Designing a minibinder against a Ty1/copia-type reverse transcriptase protein

How can a small helical protein cover greasy side chains without stranding the polar groups among them? That is the problem posed by this site on a reverse transcriptase Ty1/copia-type domain-containing protein from Pentapetalae, where aromatic rings, hydroxyls and arginines lie close together on helices, beside largely hydrophobic strands. The structures and outcomes here all come from computation, and none has been checked by experiment.

Target sequence, possibly a single domain: MKDLGKLKYFLGLEIARGPEGIYVSQRKYALDIIVEAGLLNAKPCSVPTELNHKLALASALPHTNPQQYRRLIGRHIYLTFTRLELSYNVHILSQFMQNPLEEHWLAGLRVVKYLKGCPGQGIMLRSDCDMKLTAL

Starting binder, 81 residues: MTIEEKIAARFLSMSPKERGTLQNEMMKEYSRLEKAGDDKGAIKTLQQDMKIILKIKDSISPEVQQLWPEKAEAEAERENQ

Predicted structure:
Amino acid sequence: MKDLGKLKYFLGLEIARGPEGIYVSQRKYALDIIVEAGLLNAKPCSVPTELNHKLALASALPHTNPQQYRRLIGRHIYLTFTRLELSYNVHILSQFMQNPLEEHWLAGLRVVKYLKGCPGQGIMLRSDCDMKLTAL
Amino acid sequence: MTIEEKIAARFLSMSPKERGTLQNEMMKEYSRLEKAGDDKGAIKTLQQDMKIILKIKDSISPEVQQLWPEKAEAEAERENQ
Repeated sequence: MKDLGKLKYFLGLEIARGPEGIYVSQRKYALDIIVEAGLLNAKPCSVPTELNHKLALASALPHTNPQQYRRLIGRHIYLTFTRLELSYNVHILSQFMQNPLEEHWLAGLRVVKYLKGCPGQGIMLRSDCDMKLTAL
Repeated sequence: MTIEEKIAARFLSMSPKERGTLQNEMMKEYSRLEKAGDDKGAIKTLQQDMKIILKIKDSISPEVQQLWPEKAEAEAERENQ
């Protein structure tokens, strides 16, 4: 008998309770991003790329579909609620939503390839944590 | 405090269910603007939401852990059995 019981879905969040605390993830949401990007058959990446160097020095070719870029980055933004390690990279990509370059698009796709390697990664809200450390 | 800092502080005091509700409300607002063709509004909303998330990240206690894929997958597999 499993200690965690069934996963519960609350508005796109997958929540499981266990002896260590509450586990929160967005596996289905991450898989949907991978499908929508057309990368089901692509090789996963093990790390998000360093974006600053590429974005400053790479090709200046505009991405031909800025709306496509905005939708992808928007999906990434809301994934960072459970994928805190992506926050910096996604923040940088969000600065180019008005007029993205092709290199920005490719960097966004690299984040998707990273998700393929770890679509179920989430956060643990430990039962011994004092959440009031952030109370104001 | 900025509005982003206030929202981030409130988010950190929320239960997982309440966090999901807030996230869904943010996603609905973005989606509404996108469907209306309001590209400027959609971009502004996304950038604002990203600022809130960054403040949340900056405020995360060391006790809140980011799980690696192996542990997350193991938890999902245990549930199915």

Each variant is compared with the parent sequence, meaning the best design so far. Swaps are always in the binder, and residues of the other chain are labelled as the target's.

1. In helix 4, A72 grazes target G120 and G122. What does a large ring do here, in A72F? Result: Predicted binding is essentially unchanged, and the starting design remains the parent. F72 finds no steady partner, so its extra surface apparently goes unused.

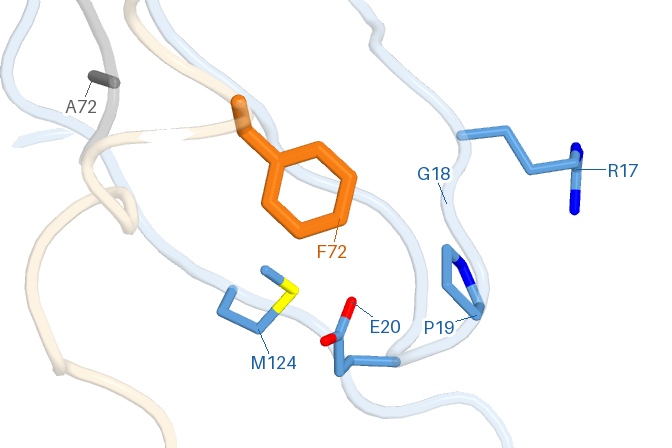
A72F near target P19, E20 and M124, with the old binder laid onto the new pose; the old side chain is gray, the new one orange and target residues blue. These views use one predicted model apiece and draw its polar contacts as dashes; the description keeps to bonds found in a majority of the models.

2. Also in helix 4, E75 has no lasting contact with the target. How does E75W fare? Result: The modelled interaction is about as strong as before, and the swap is dropped. W75 lies against target Y23 and M124, showing that a new contact need not bring a gain.

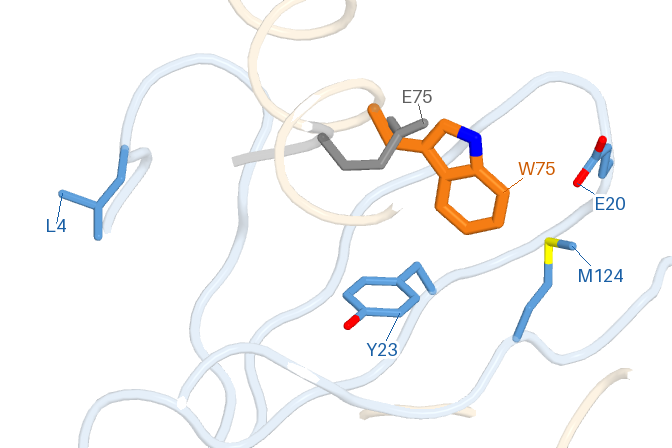
E75W with target L4, E20, Y23 and M124.

3. In the loop before helix 4, V64 rests on target L125 and P69 brushes target Q121. What follows from V64E with P69G? Result: Predicted binding is improved, and both swaps enter the parent sequence. The pose shifts, with neither new residue holding a steady contact. A more polar, flexible loop may let the helices settle differently, though this variant cannot separate the swaps.

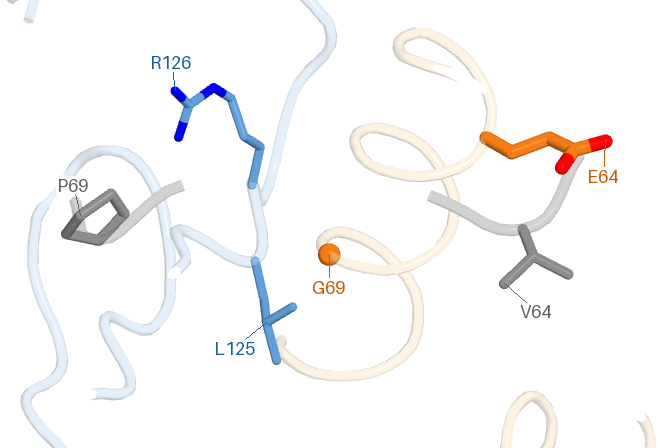
V64E and P69G near target L125 and R126, with the old binder laid onto the new pose.

4. In helix 2, K17 lies against target F10 and M26 against target F81. How do K17M and M26Y affect these aromatic contacts? Result: The modelled interaction gets much weaker, so the parent stays. No reliable pose emerges. A rigid tyrosine might fit poorly where flexible methionine sat, but either swap could be responsible.

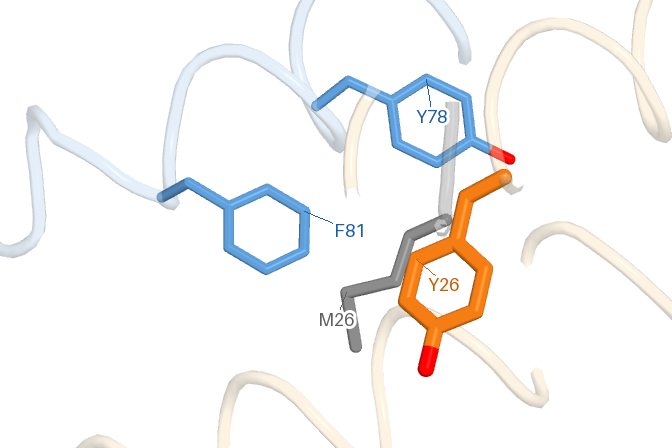
M26Y with target Y78 and F81.

5. F11 in helix 1 touches target F81, while L46 in helix 3 covers target G74, I77, Y78 and M97. What happens with F11M and L46A? Result: Predicted binding is about the same, and neither is kept. M11 loses its partner and A46 reaches only target M97. In the shifted pose, binder Y30 hydrogen-bonds to the target's R70 backbone and binder M50 meets target T80, which may compensate.

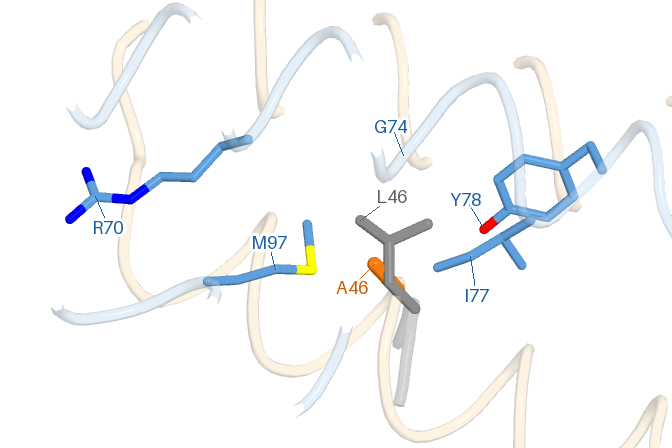
L46A with target R70, G74, I77, Y78 and M97.

6. The binder's loop residue Q66 has no steady partner. What does a positive charge do, in Q66K? Result: Predicted binding is reduced, and glutamine stays. K66 touches target D128 without forming a salt bridge; the contacts do not explain the loss.

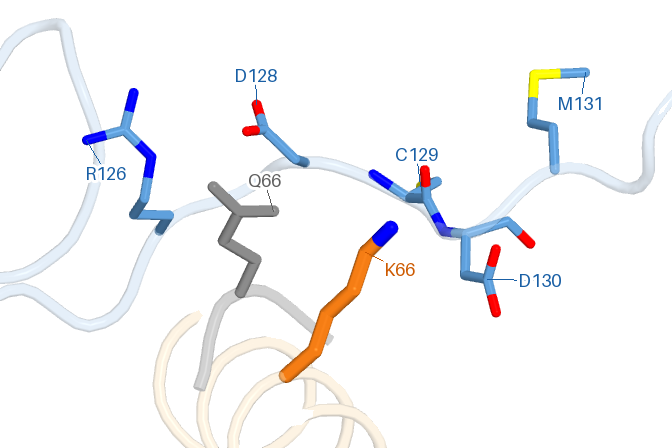
Q66K with target R126, D128 and C129.

7. The binder's F11 still sits against target F81. Does the hydroxyl added by F11Y matter? Result: The modelled interaction gets stronger, and Y11 is carried forward. The ring contact survives as the pose shifts, although binder E34 loses its salt bridge to target R71. Tyrosine may suit a partly exposed position, but no new hydrogen bond accounts for the gain.

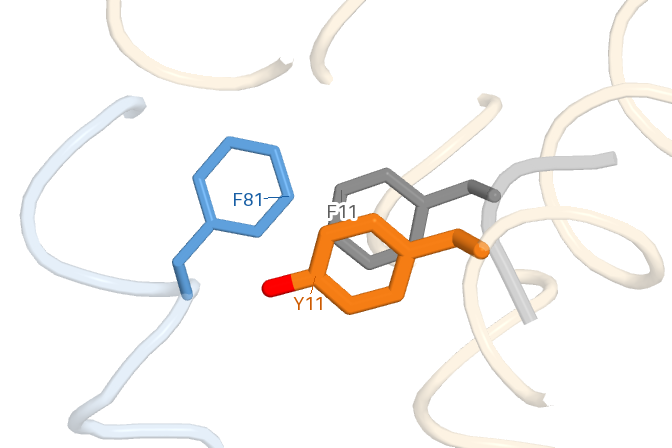
F11Y with target F81.

8. In helix 2, R19 leans on target L125 and E34 on target R71. What if R19E and E34R reverse both charges? Result: Predicted binding is sharply reduced, and both are discarded. The binder docks differently: E19 hydrogen-bonds to the target's L11 backbone, and R34 to its S87 backbone. Repulsion between R34 and target R71 could disfavor the old pose, though R19E may contribute too.

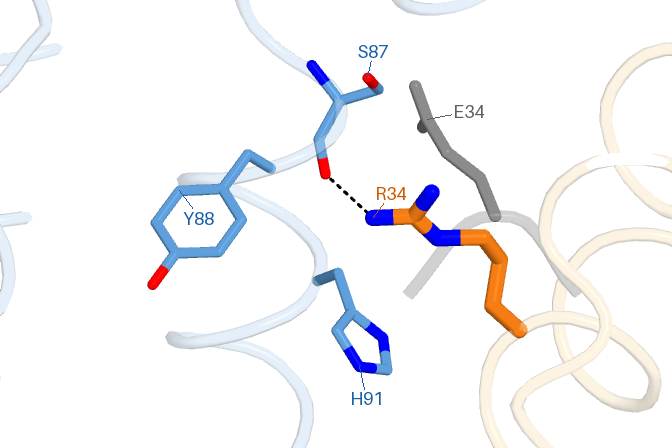
E34R with target S87, Y88 and H91, the old binder laid onto the new pose.

9. Binder M26 contacts the ring of target F81. How does M26R, long but charged, compare? Result: The modelled interaction weakens, so methionine remains. R26 lies on target Y78 instead, and polar contacts gained elsewhere do not make up the difference. Target F81 probably prefers a flexible, nonpolar neighbor here.

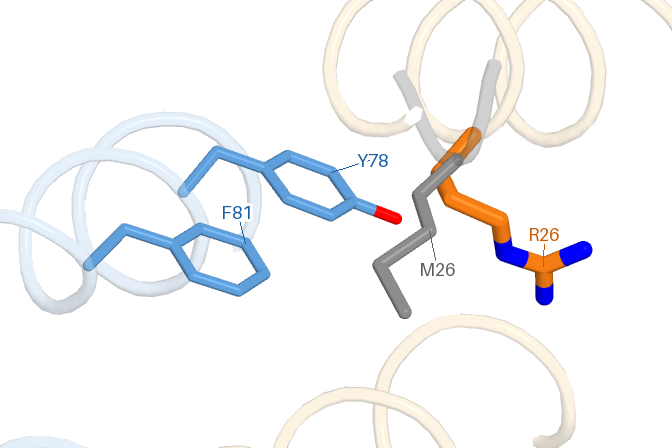
M26R with target Y78 and F81.

10. D39 in helix 3 forms a salt bridge with target R70, and binder A72 skims target Y23, G120 and G122. What comes of D39Q with A72G? Result: Predicted binding falls steeply, leaving the parent in place. Q39 hydrogen-bonds to target R70 but cannot pair charges, and G72 only grazes target G120. Both the lost charge and glycine's tendency to loosen helices are plausible causes.

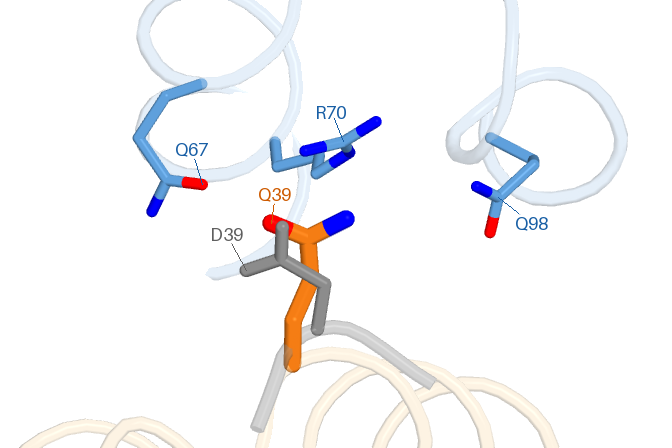
D39Q with target Q67, R70 and Q98.

11. Binder R19 and E34 contact target L125 and R71, respectively. What does R19E do alongside the neutral E34Q? Result: The modelled interaction is far weaker, with no trustworthy pose, and neither swap is retained. Sharing R19E with variant 8 casts suspicion on that swap, but both variants also remove the acid at 34.

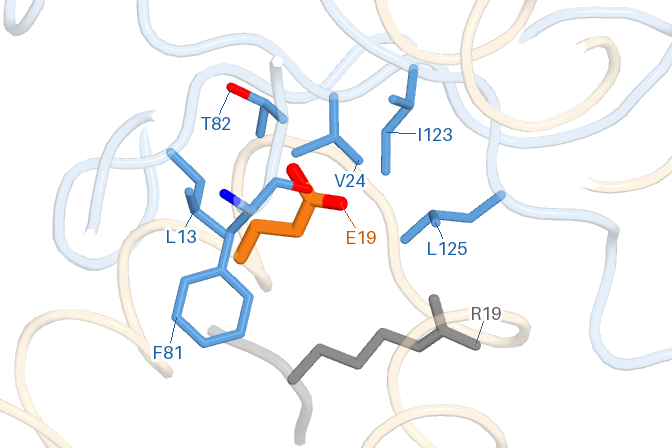
R19E with target L13, V24 and L125, the variant laid onto the earlier design's pose.

12. Y30 in helix 2 meets target Y78, and L54 in helix 3 meets target S87 and H91. How do Y30F and L54N fare together? Result: Predicted binding is greatly reduced, and the parent stands. The pose shifts, F30 moves to target R71, and N54 has no steady contact. Losing leucine's nonpolar cover may be costly, as may losing the tyrosine's placement.

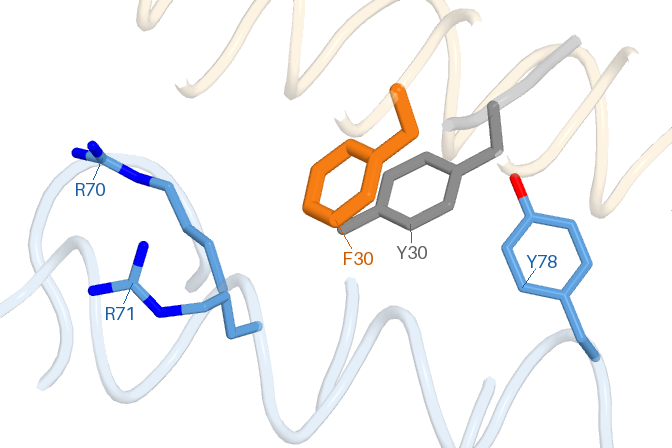
Y30F with target R70, R71 and Y78.

13. The binder's E64 only just reaches target R126. What happens when E64V restores the original valine? Result: The modelled interaction gets weaker, so E64 stays. V64 touches target C129 in a shifted pose. This isolates position 64 and suggests that glutamate contributed in variant 3, perhaps through its charge or its effect on the loop.

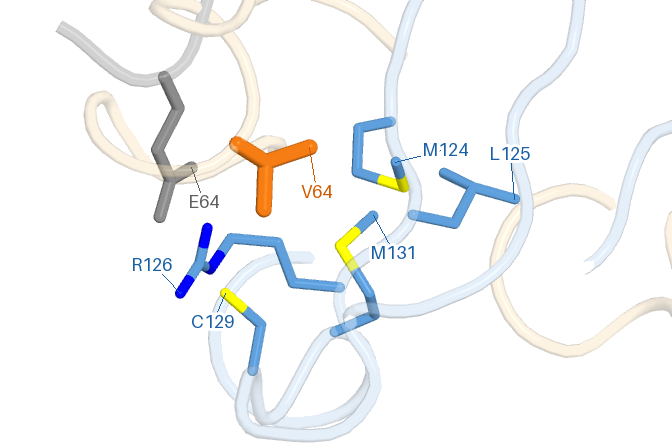
E64V with target L125, R126, C129 and M131.

14. D49 in helix 3 hydrogen-bonds to target Y78, while binder A72 lightly touches target Y23, G120 and G122. What is the effect of D49Y with A72V? Result: Predicted binding drops heavily, and both are set aside. The model finds no dependable pose. Tyrosine may crowd target Y78 and break the hydrogen bond, or branched valine may suit helix 4 poorly.

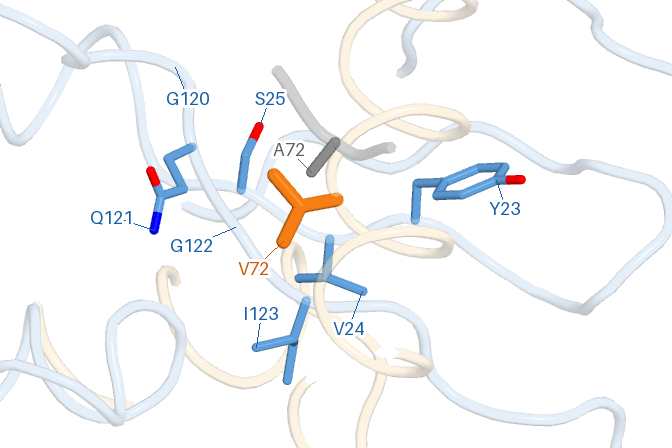
A72V with target Y23, G120 and G122, the variant laid onto the earlier design's pose.

15. I53 in helix 3 sits against target I77, T80 and F81, and binder A72 retains its faint contacts. What about I53T with A72F? Result: Predicted binding is improved, and both join the parent sequence. T53 hydrogen-bonds to target T80 and still touches target F81, while F72 lies on target A16 and Y23. Binder W68 also reaches target Y23, and binder E34 regains its salt bridge. The intervening swaps may have given F72 a surface it lacked in variant 1, though the credit cannot be divided.

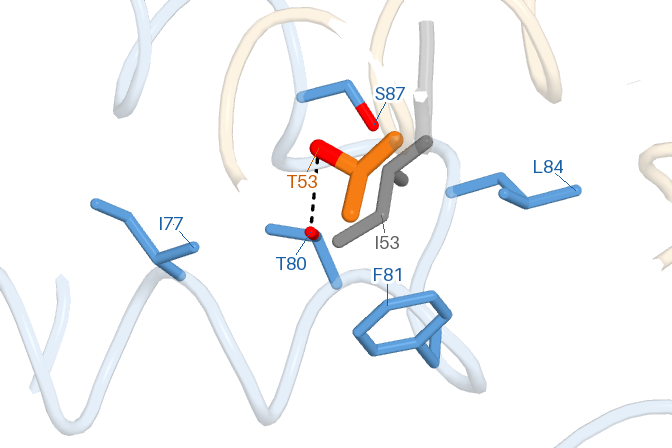
I53T with target I77, T80 and F81.

16. In helix 2, N24 touches target L11, and M27 spans target Y29 and Y78. How do N24S and M27Q change things? Result: The modelled interaction becomes weaker, and neither is adopted. S24 loses its partner, Q27 keeps only target Y78, and binder P16 leaves target V24 and L125. Thinner packing along this helix is a likely reason.

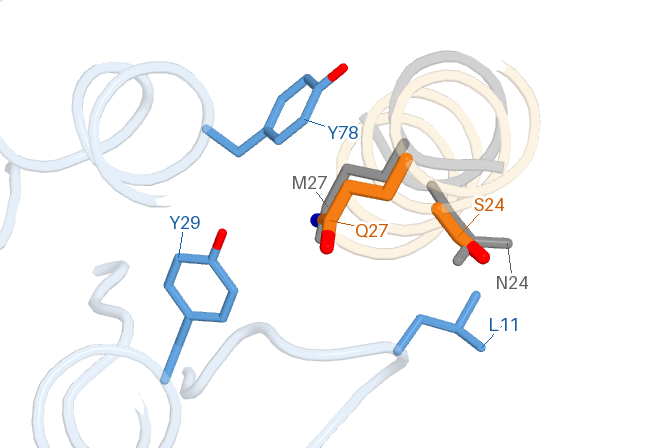
M27Q and N24S with target L11, Y29 and Y78.

17. Binder T53 hydrogen-bonds to target T80 and touches target F81. What if T53V replaces its hydroxyl with a methyl? Result: Predicted binding is effectively unchanged, so threonine stays. V53 contacts both target residues without that hydrogen bond, suggesting that a compact shape matters more than the hydroxyl.

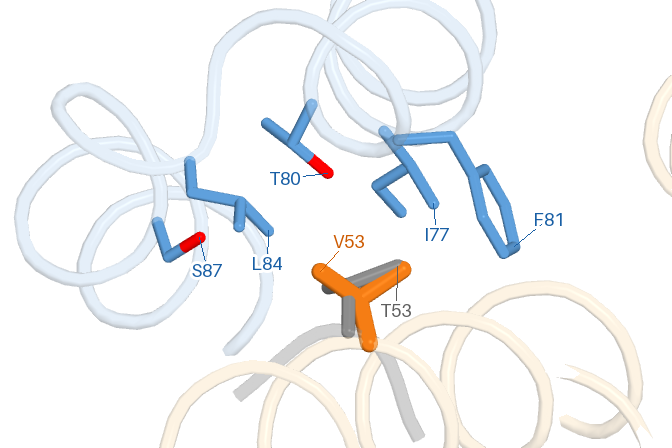
T53V with target T80 and F81.

18. Binder N24 contacts target L11, and binder Q66 now grazes target G122. What does pairing N24S with Q66K do? Result: The modelled interaction gets much weaker, and the parent is retained. S24 still touches target L11 and K66 brushes target Q121, but the pose shifts and binder L54 and K57 leave target Y88. Both swaps appeared in earlier weaker variants, so their costs may add up.

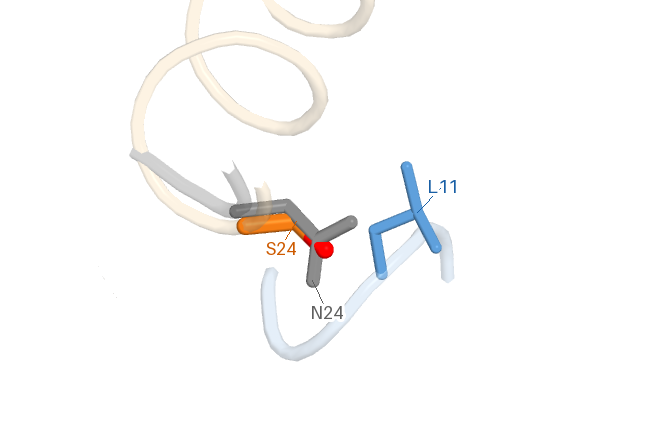
N24S with target L11.

The best design overall is variant 15, carrying F11Y, I53T, V64E, P69G and A72F. Its predicted binding is greatly improved over the start, and its interface is modelled with confidence.

Final sequence: MTIEEKIAARYLSMSPKERGTLQNEMMKEYSRLEKAGDDKGAIKTLQQDMKITLKIKDSISPEEQQLWGEKFEAEAERENQ

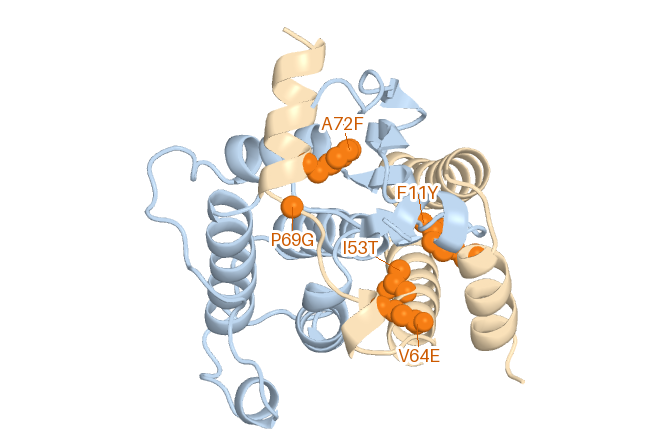
The final complex, with the target pale blue, the binder pale orange and side chains that differ from the start as orange spheres.

What does this target want? The predictions favor nonpolar cover over its I77, Y78 and F81, supplied by binder helices 2 and 3 with help from Y11. On the binder, they favor methionine at 26, tyrosine over phenylalanine at 11, and compact threonine or valine at 53. Binder P16 covers the target's strands, M50 and L54 lie by target H91, and F72 meets target Y23. Binder L46 has many neighbors, yet alanine is tolerated there alongside F11M.

Among polar binder positions, the favored design keeps D39 and E34 opposite target R70 and R71, D49 by target Y78, and glutamate at 64. The clearest swaps to avoid are M26R, Q66K and E64V, each of which reduces predicted binding alone. The predictions also argue against an acid at 19, shortening N24, or disturbing M27, Y30, D39, D49 and L54, though that evidence comes only from paired swaps.